Edits to a minibinder against a sporulation repeat-containing protein

The target is a sporulation repeat-containing protein from the Pseudomonas syringae group.

Target sequence: MDANGLSISWSVQLASMSNRANADNLQKTLRTQGYNAYIRTADGVNRVFVGPLIERAEADRLRDQLDKQQKLKGIVVRFQPERG

Starting binder sequence: SEIKDNRKLLKILIRIFRKELKKAKKSGKPPSKSVLASRAKKLLKLIKRSGINDDFPVPDAEDYPEDTAEILKDFSKNIIKVLDKLEEELEKLQ

Structure prediction before any mutation:
């Protein structure tokens, strides 16, 4: 549990694009390929992620798979739930 | 041109940040979260102003909620990956 009482989970960040349409296109491409892709926008930057995954090791394997099979070099990060 | 000036500055900052991160790794003490956040933010600003392809990830301090050594090492490693990618992209523009 984190400090807010939320379960710890992990995502792979694949991009931090200033162009929203490019981020949307990457998200759609990833979803077409079966990945759970989502976007977080802040301060004019559209970050594209795949996840969340419960185990860090799952996220590490996903990152490596994306690099190997899709040529997308990602970073593993903590999942931040969007507030509703 | 302003884009060329920003690319020169980015090359300098990559060198400086890489040295700082290598020193921290040798000491076994990662930089603080505020330092790492500042570096990530500065790199984002210069990427934007340098006309560089930005389809690679730059970490956000919000995604590193704890100040533990393990989390700060992850943050540091991910900034190094940004520096590596930026050097690669800048070489393509030569």
């Amino acid at each position: 549990m984190d400090a807010n009482g939320l379960s710890i989970s992990w995502s792979v960040q694949l991009a931090s694009m200033s162009n929203r349409a490019n981020a949307d296109n990457l998200q759609k491409t990833l979803r077409t390929q079966g990945y759970n892709a989502y976007i977080r926008t802040a301060d004019g930057v559209n970050r594209v992620f795949v996840g969340p995954l419960i185990e860090r090791a799952e996220a590490d394997r996903l990152r490596d798979q994306l690099d190997k099979q899709q040529k997308l070099k990602g970073i593993v990060v903590r999942f931040q739930p969007e507030r509703g | 041109s302003e884009i060329k000036d920003n690319r020169k500055l980015l090359k300098i900052l990559i060198r400086i940040f890489r040295k700082e991160l290598k020193k921290a790794k040798k000491s076994g003490k990662p930089p603080s979260k505020s330092v790492l956040a500042s570096r990530a933010k500065k790199l984002l600003k210069l990427i934007k102003r340098s006309g560089i392809n930005d389809d690679f990830p730059v970490p956000d301090a919000e995604d590193y909620p704890e100040d533990t050594a393990e989390i700060l090492k992850d943050f540091s490693k991910n900034i190094i990956k940004v520096l590596d990618k930026l050097e690669e992209e800048l070489e393509k523009l030569q």

All structures and changes in binding described here come from computation, not from measurement.

1. Problem. Binder K48, in helix 2, rests against target S18. Loop residue D63 touches target V77 and shares a backbone hydrogen bond with target R78. How does K48F+D63S compare with the starting design? Solution. The modelled interface deteriorates sharply, and the starting design stays the best so far. The variant has no reliable placement on the target, so its contacts cannot be read. Serine keeps the backbone groups of aspartate, but might hold the loop in a different shape.

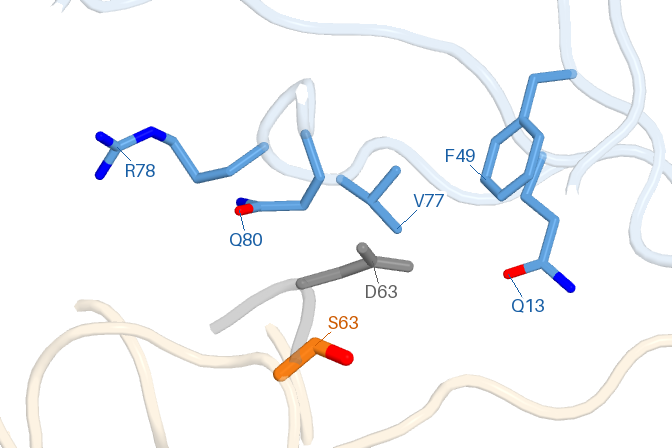
D63S is overlaid on the earlier pose near target V77, R78 and Q80, with the old side chain gray, the new one orange and target residues blue. Only one of the repeated predictions is pictured each time, with dashes for its possible hydrogen bonds; the text goes by what most predictions agree on, which may be fewer bonds.

2. Problem. In the binder loop, D55 grazes target L14, A15 and M17, while F56 bonds backbone to backbone with target S16. What happens when both change along with K48, the contact to target S18, in K48F+D55K+F56I? Solution. The result is a large predicted loss, and the edits are dropped. No dependable complex emerges. Reversing the charge at 55 could disturb the loop beside its backbone pairing, although the other edits cannot be excluded.

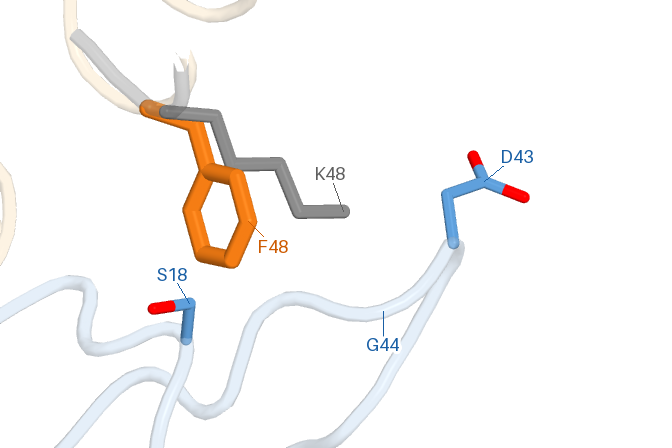
K48F is superimposed on the earlier pose, with target S18, D43 and G44.

3. Problem. Binder D60 lies against target R47 and forms a salt bridge with it. Binder K48 meets target S18, and D63 meets target V77 and R78. How does K48F+D60S+D63S fare? Solution. It underperforms the starting design by a wide margin in silico and is set aside. Its binding position is uncertain. Replacing two nearby aspartates may alter both the loop's shape and its attraction to the target's arginines.

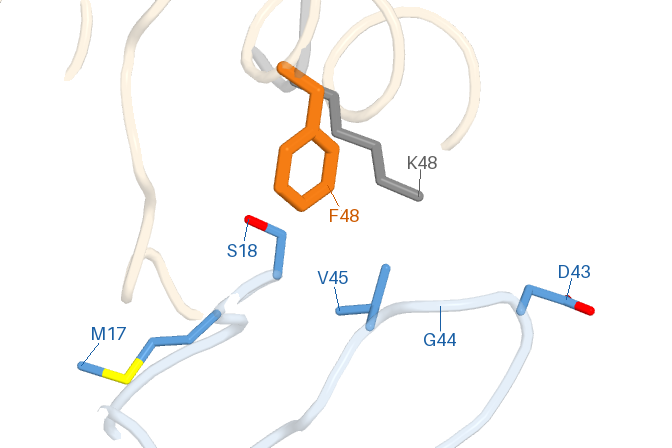
K48F is laid over the earlier pose beside target M17, S18 and V45.

4. Problem. Binder F56 hydrogen-bonds to target S16 through its backbone, whereas binder K73, in helix 3, has no lasting contact with the target. What does F56I+K73F do? Solution. The variant is far inferior by the score, and neither edit is kept. No trustworthy pose is found. The old contacts do not explain this, since isoleucine can make the same backbone bond and position 73 has no steady contact to lose.

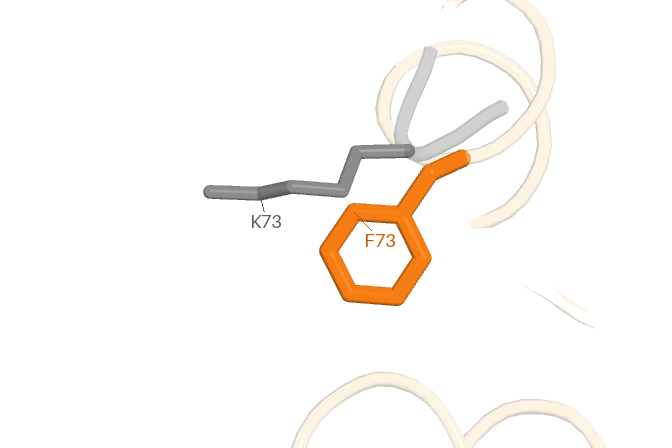
K73F is overlaid on the earlier pose, with no target residue near enough to draw.

5. Problem. D60S+K85M shortens the binder's salt-bridge partner for target R47 and replaces a helix 3 lysine that has no stable target contact. Where does this variant stand? Solution. A large predicted loss leaves the starting design in place. The model cannot settle on an arrangement of the two chains. Giving up the salt bridge may be costly in this setting, but the pair does not separate that from the methionine's effect.

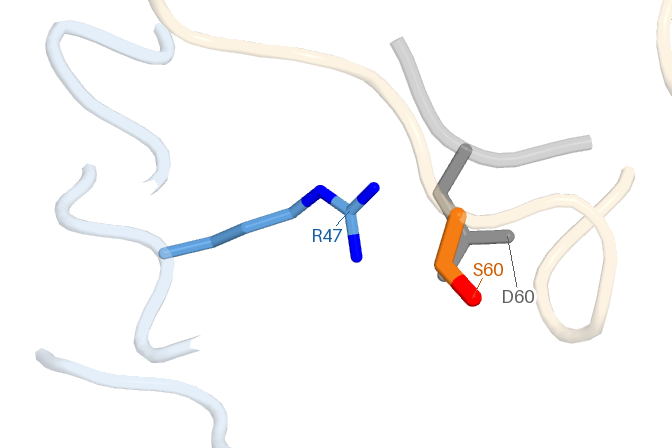
D60S is superimposed on the earlier pose next to target R47.

6. Problem. Binder D55 only brushes target L14, A15 and M17, and binder K81, in helix 3, sits near the like charge of target R63. What follows from D55E+K81M? Solution. The modelled interface deteriorates greatly, so both edits are discarded. The docking is too uncertain to yield contacts. Methionine should remove any repulsion from R63, so one possibility is that the loop accommodates the longer glutamate poorly. Another is that K81 has a useful structural role.

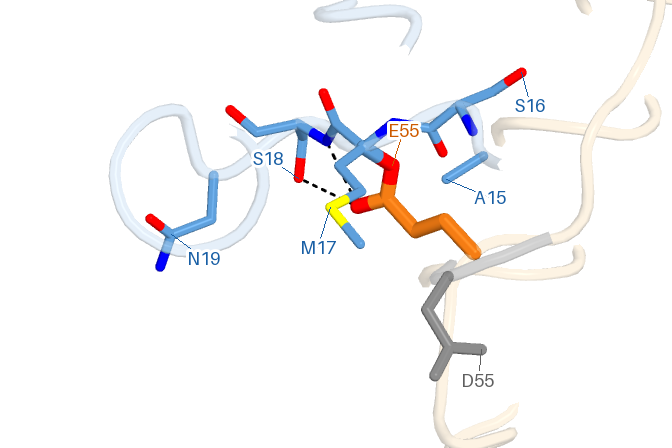
D55E is shown with target A15, S16, M17 and S18.

7. Problem. Binder L44, in helix 2, touches target V45. In the loop, P57 nestles against target Q13, L14, G74 and I75, and E62 skims target Q80. How does L44V+P57S+E62D compare? Solution. It is much inferior by the score and goes no further. No convincing complex is modelled. P57S is a plausible cause, because serine gives up both proline's rigidity and its nonpolar ring, though the shorter valine could also lose reach toward V45.

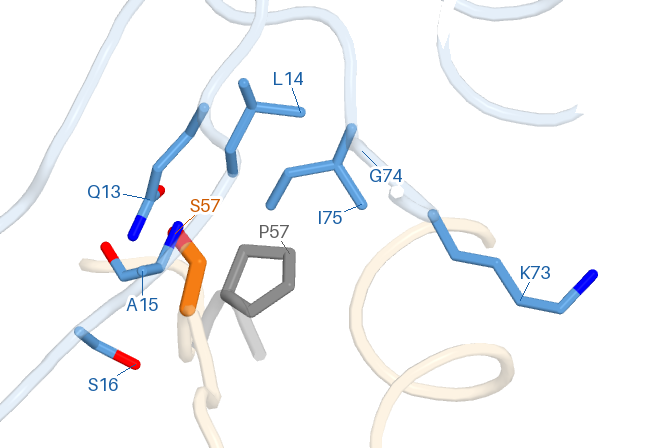
P57S is laid over the earlier pose among target Q13, L14, G74 and I75.

8. Problem. Binder F56 pairs its backbone with target S16, and binder D74, in helix 3, forms a salt bridge with target R56. What is the effect of F56Q+D74Y? Solution. The variant underperforms badly in silico, and the starting design is retained. Its orientation on the target is unresolved. Tyrosine cannot supply the negative charge that complements R56, and polar glutamine may support the loop less well than a hydrophobic residue.

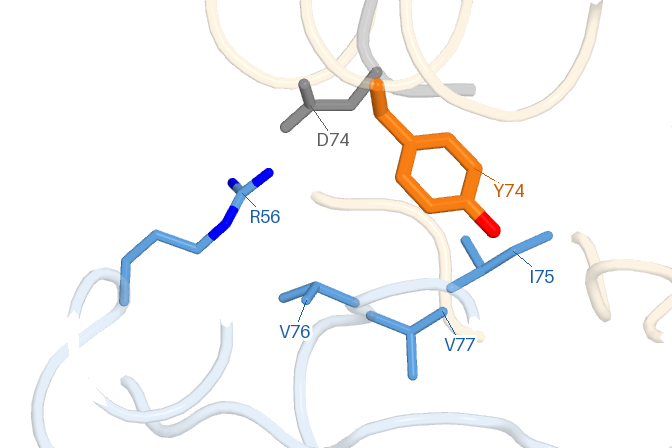
D74Y is shown near target R56, I75, V76 and V77.

9. Problem. Binder E66, in the loop, makes a salt bridge with target R78, while binder N78, in helix 3, leans on target I75. What does E66D+N78V yield? Solution. The predicted loss is large, and the edits are not carried forward. No reliable geometry is available to inspect. Aspartate keeps the charge but may be too short to reach the arginine, and valine, though suited to a nonpolar neighbour, is less favorable in a helix than unbranched nonpolar residues.

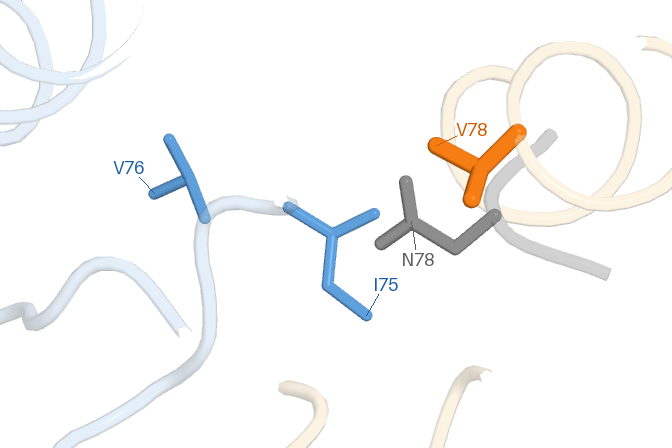
N78V is shown beside target I75 and V76.

10. Problem. Binder P59 sits against target I75, and binder D60 and D74 form salt bridges with target R47 and R56, respectively. How does P59R+D60A+D74V fare? Solution. The modelled interface deteriorates severely, leaving the best design so far unchanged. The binder finds no well-defined position. Removing two acids and adding an arginine probably suits this arginine-bearing surface poorly, and the loop also loses a stiffening proline.

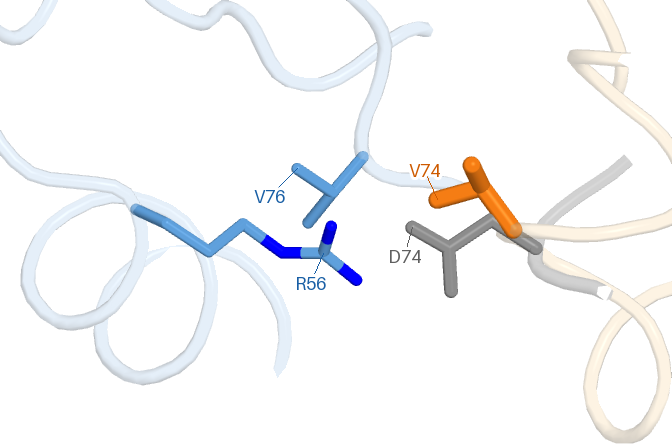
D74V is overlaid on the earlier pose near target R56 and V76.

11. Problem. Binder K48 touches target S18, F56 bonds to the backbone of target S16, and D60 pairs its charge with target R47. What comes of K48F+F56I+D60S? Solution. The modelled interface improves, and this variant becomes the best design so far. F48 now covers target M17 and V45 as well as S18. I56 keeps the backbone pairing and adds further hydrogen bonding to S16, while S60 only grazes R47. The aromatic ring probably suits the nonpolar patch, and β-branched isoleucine may favor an extended backbone along the target strand. Each edit has already appeared in a poorly scoring variant, so the gain belongs to the combination.

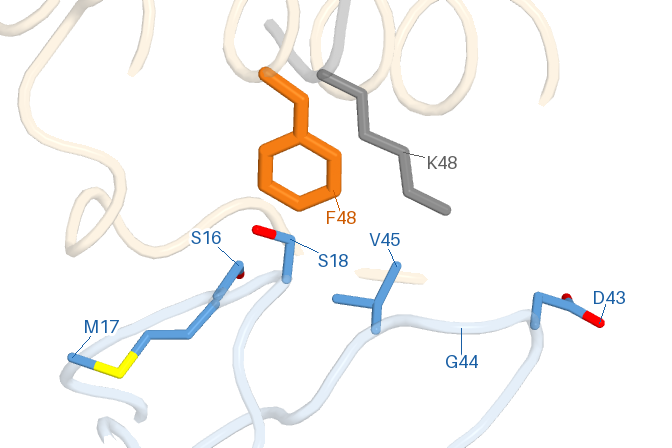
K48F is shown with target S16, M17, S18 and V45.

12. Problem. In the best design so far, binder S60 lightly touches target R47, and binder P65 lies against target R78. What does S60D+P65T do? Solution. It brings a large predicted loss and is rejected. With no dependable pose, there is no telling whether the salt bridge to R47 returns. Threonine may loosen a loop that proline holds in shape, or aspartate may fit less well alongside F48 and I56.

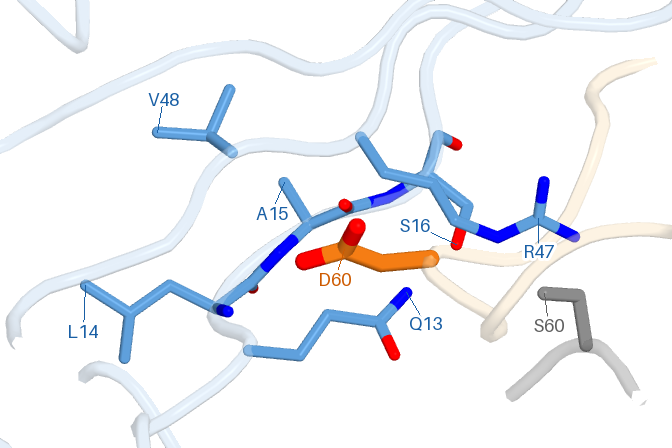
S60D is superimposed on the earlier pose near target Q13, S16 and R47.

13. Problem. Binder L44 contacts target V45, and binder D55 is in glancing contact with target L14, A15, S16, M17 and L72. How does L44Y+D55Y compare with the best design so far? Solution. It underperforms by a long way in silico, and both edits are dropped. The complex is poorly defined. Two bulky rings may crowd the interface. Lysine, glutamate and tyrosine at 55 have now all accompanied losses, which suggests a preference for short aspartate, although none was tried alone.

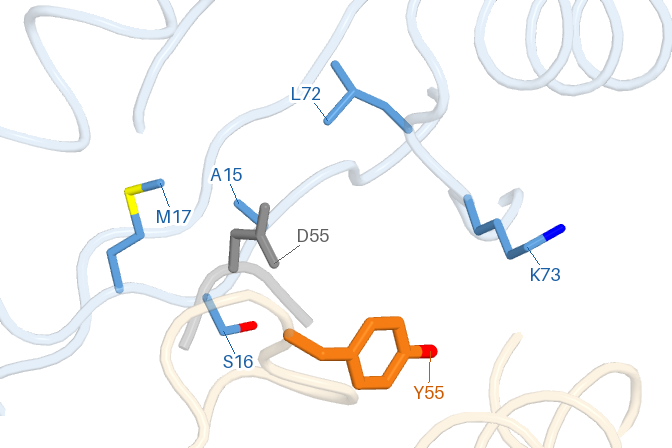
D55Y is laid over the earlier pose near target A15, M17 and L72.

14. Problem. Binder I56 hydrogen-bonds through its backbone to target S16, P57 fits against target Q13, L14 and I75, and D74 forms a salt bridge with target R56. What results from I56L+P57S+D74Y? Solution. The variant is far inferior by the score, so the design from variant 11 stands. No credible binding mode emerges. As in variants 7 and 8, losing the proline ring or the acid facing R56 is a reasonable explanation, and leucine's own effect stays unknown.

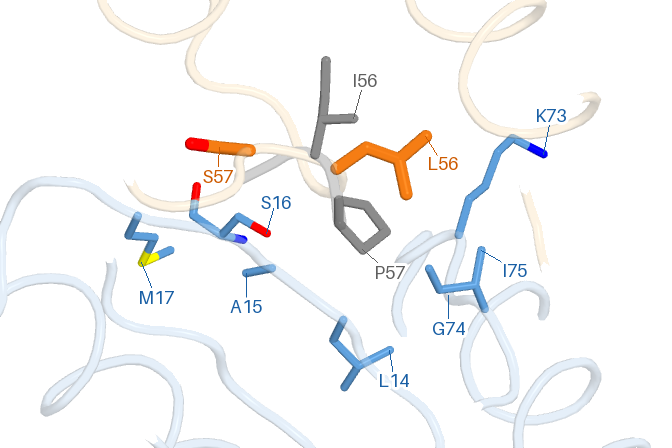
P57S and I56L are overlaid on the earlier pose, with target L14, S16, G74 and I75.

15. Problem. Binder D63 now rests on target V77 without its earlier backbone bond to target R78, and binder K85 just reaches target K73. How does D63S+K85M fare? Solution. It outperforms the best design so far in silico and takes its place. S63 keeps the contact with V77, and M85 settles against target K73. Elsewhere, binder D55, S60 and P65 gain packing with target M17, R47 and Q80, respectively, while binder E62 loses a backbone hydrogen bond to Q80. Methionine plausibly lies along the lysine's hydrocarbon stem without repelling its charge. Both edits appeared in losses on the starting design, so the benefit seems to depend on context, and neither can be credited alone.

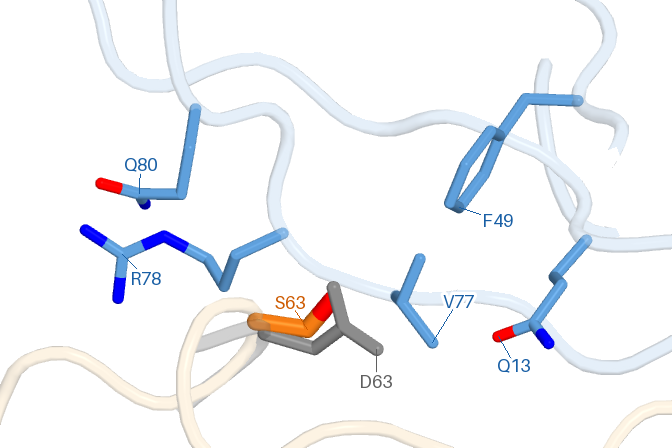
D63S is shown with target V77, R78 and Q80.

16. Problem. Binder L9 in helix 1, G51 in the loop and K73 in helix 3 all lack persistent target contacts. What is the effect of L9K+G51K+K73F? Solution. The modelled interface deteriorates markedly, and the edits are discarded. The binder can no longer be placed with confidence. Interface contacts offer no explanation, but replacing a helix leucine or a flexible loop glycine could upset the binder's own fold.

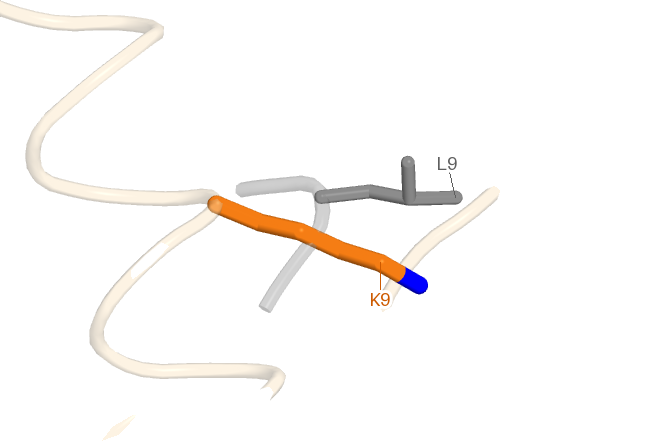
L9K is superimposed on the earlier pose, with no target residue close enough to draw.

The best design overall is variant 15, which carries K48F+F56I+D60S+D63S+K85M. It shows a large predicted gain over the starting design, and its interface is modelled with confidence.

Final binder sequence: SEIKDNRKLLKILIRIFRKELKKAKKSGKPPSKSVLASRAKKLLKLIFRSGINDDIPVPSAESYPEDTAEILKDFSKNIIKVLDMLEEELEKLQ

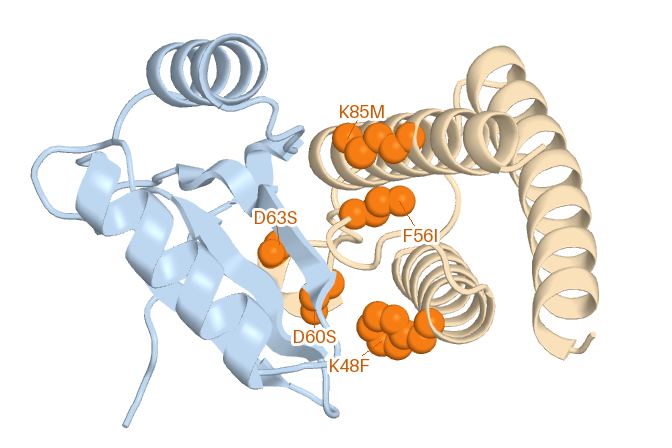
The final complex shows the target in pale blue and the binder in pale orange, with side chains that differ from the start as orange spheres.

For this target, the predictions favor an extended binder loop whose backbone hydrogen-bonds to target S16 at I56 and to target Q13, S16 and R47 at V58. Binder P57 fits against target Q13, L14, G74 and I75, with P59 also on I75 and P65 on target R78 and Q80. Hydrophobic side chains suit the flanks: binder L44 and F48 over the target's V45 and M17 patch, and M85 against target K73.

The favored polar contacts are acids at binder 66 and 74, facing target R78 and R56, and hydrogen bonds from binder D54 to target S18 and from binder N78 to the backbone of target V76. Small serines serve at binder 60 and 63 in the final combination, so target R47 does not appear to require a salt bridge.

The predictions weigh against replacing the loop prolines, enlarging binder D55, shortening E66 or removing the charge of D74, and positions away from the interface are not necessarily safe to change. Because every variant combines edits, these preferences are inferences about sets of residues, and an edit that accompanies a predicted loss in one setting can be part of a gain in another.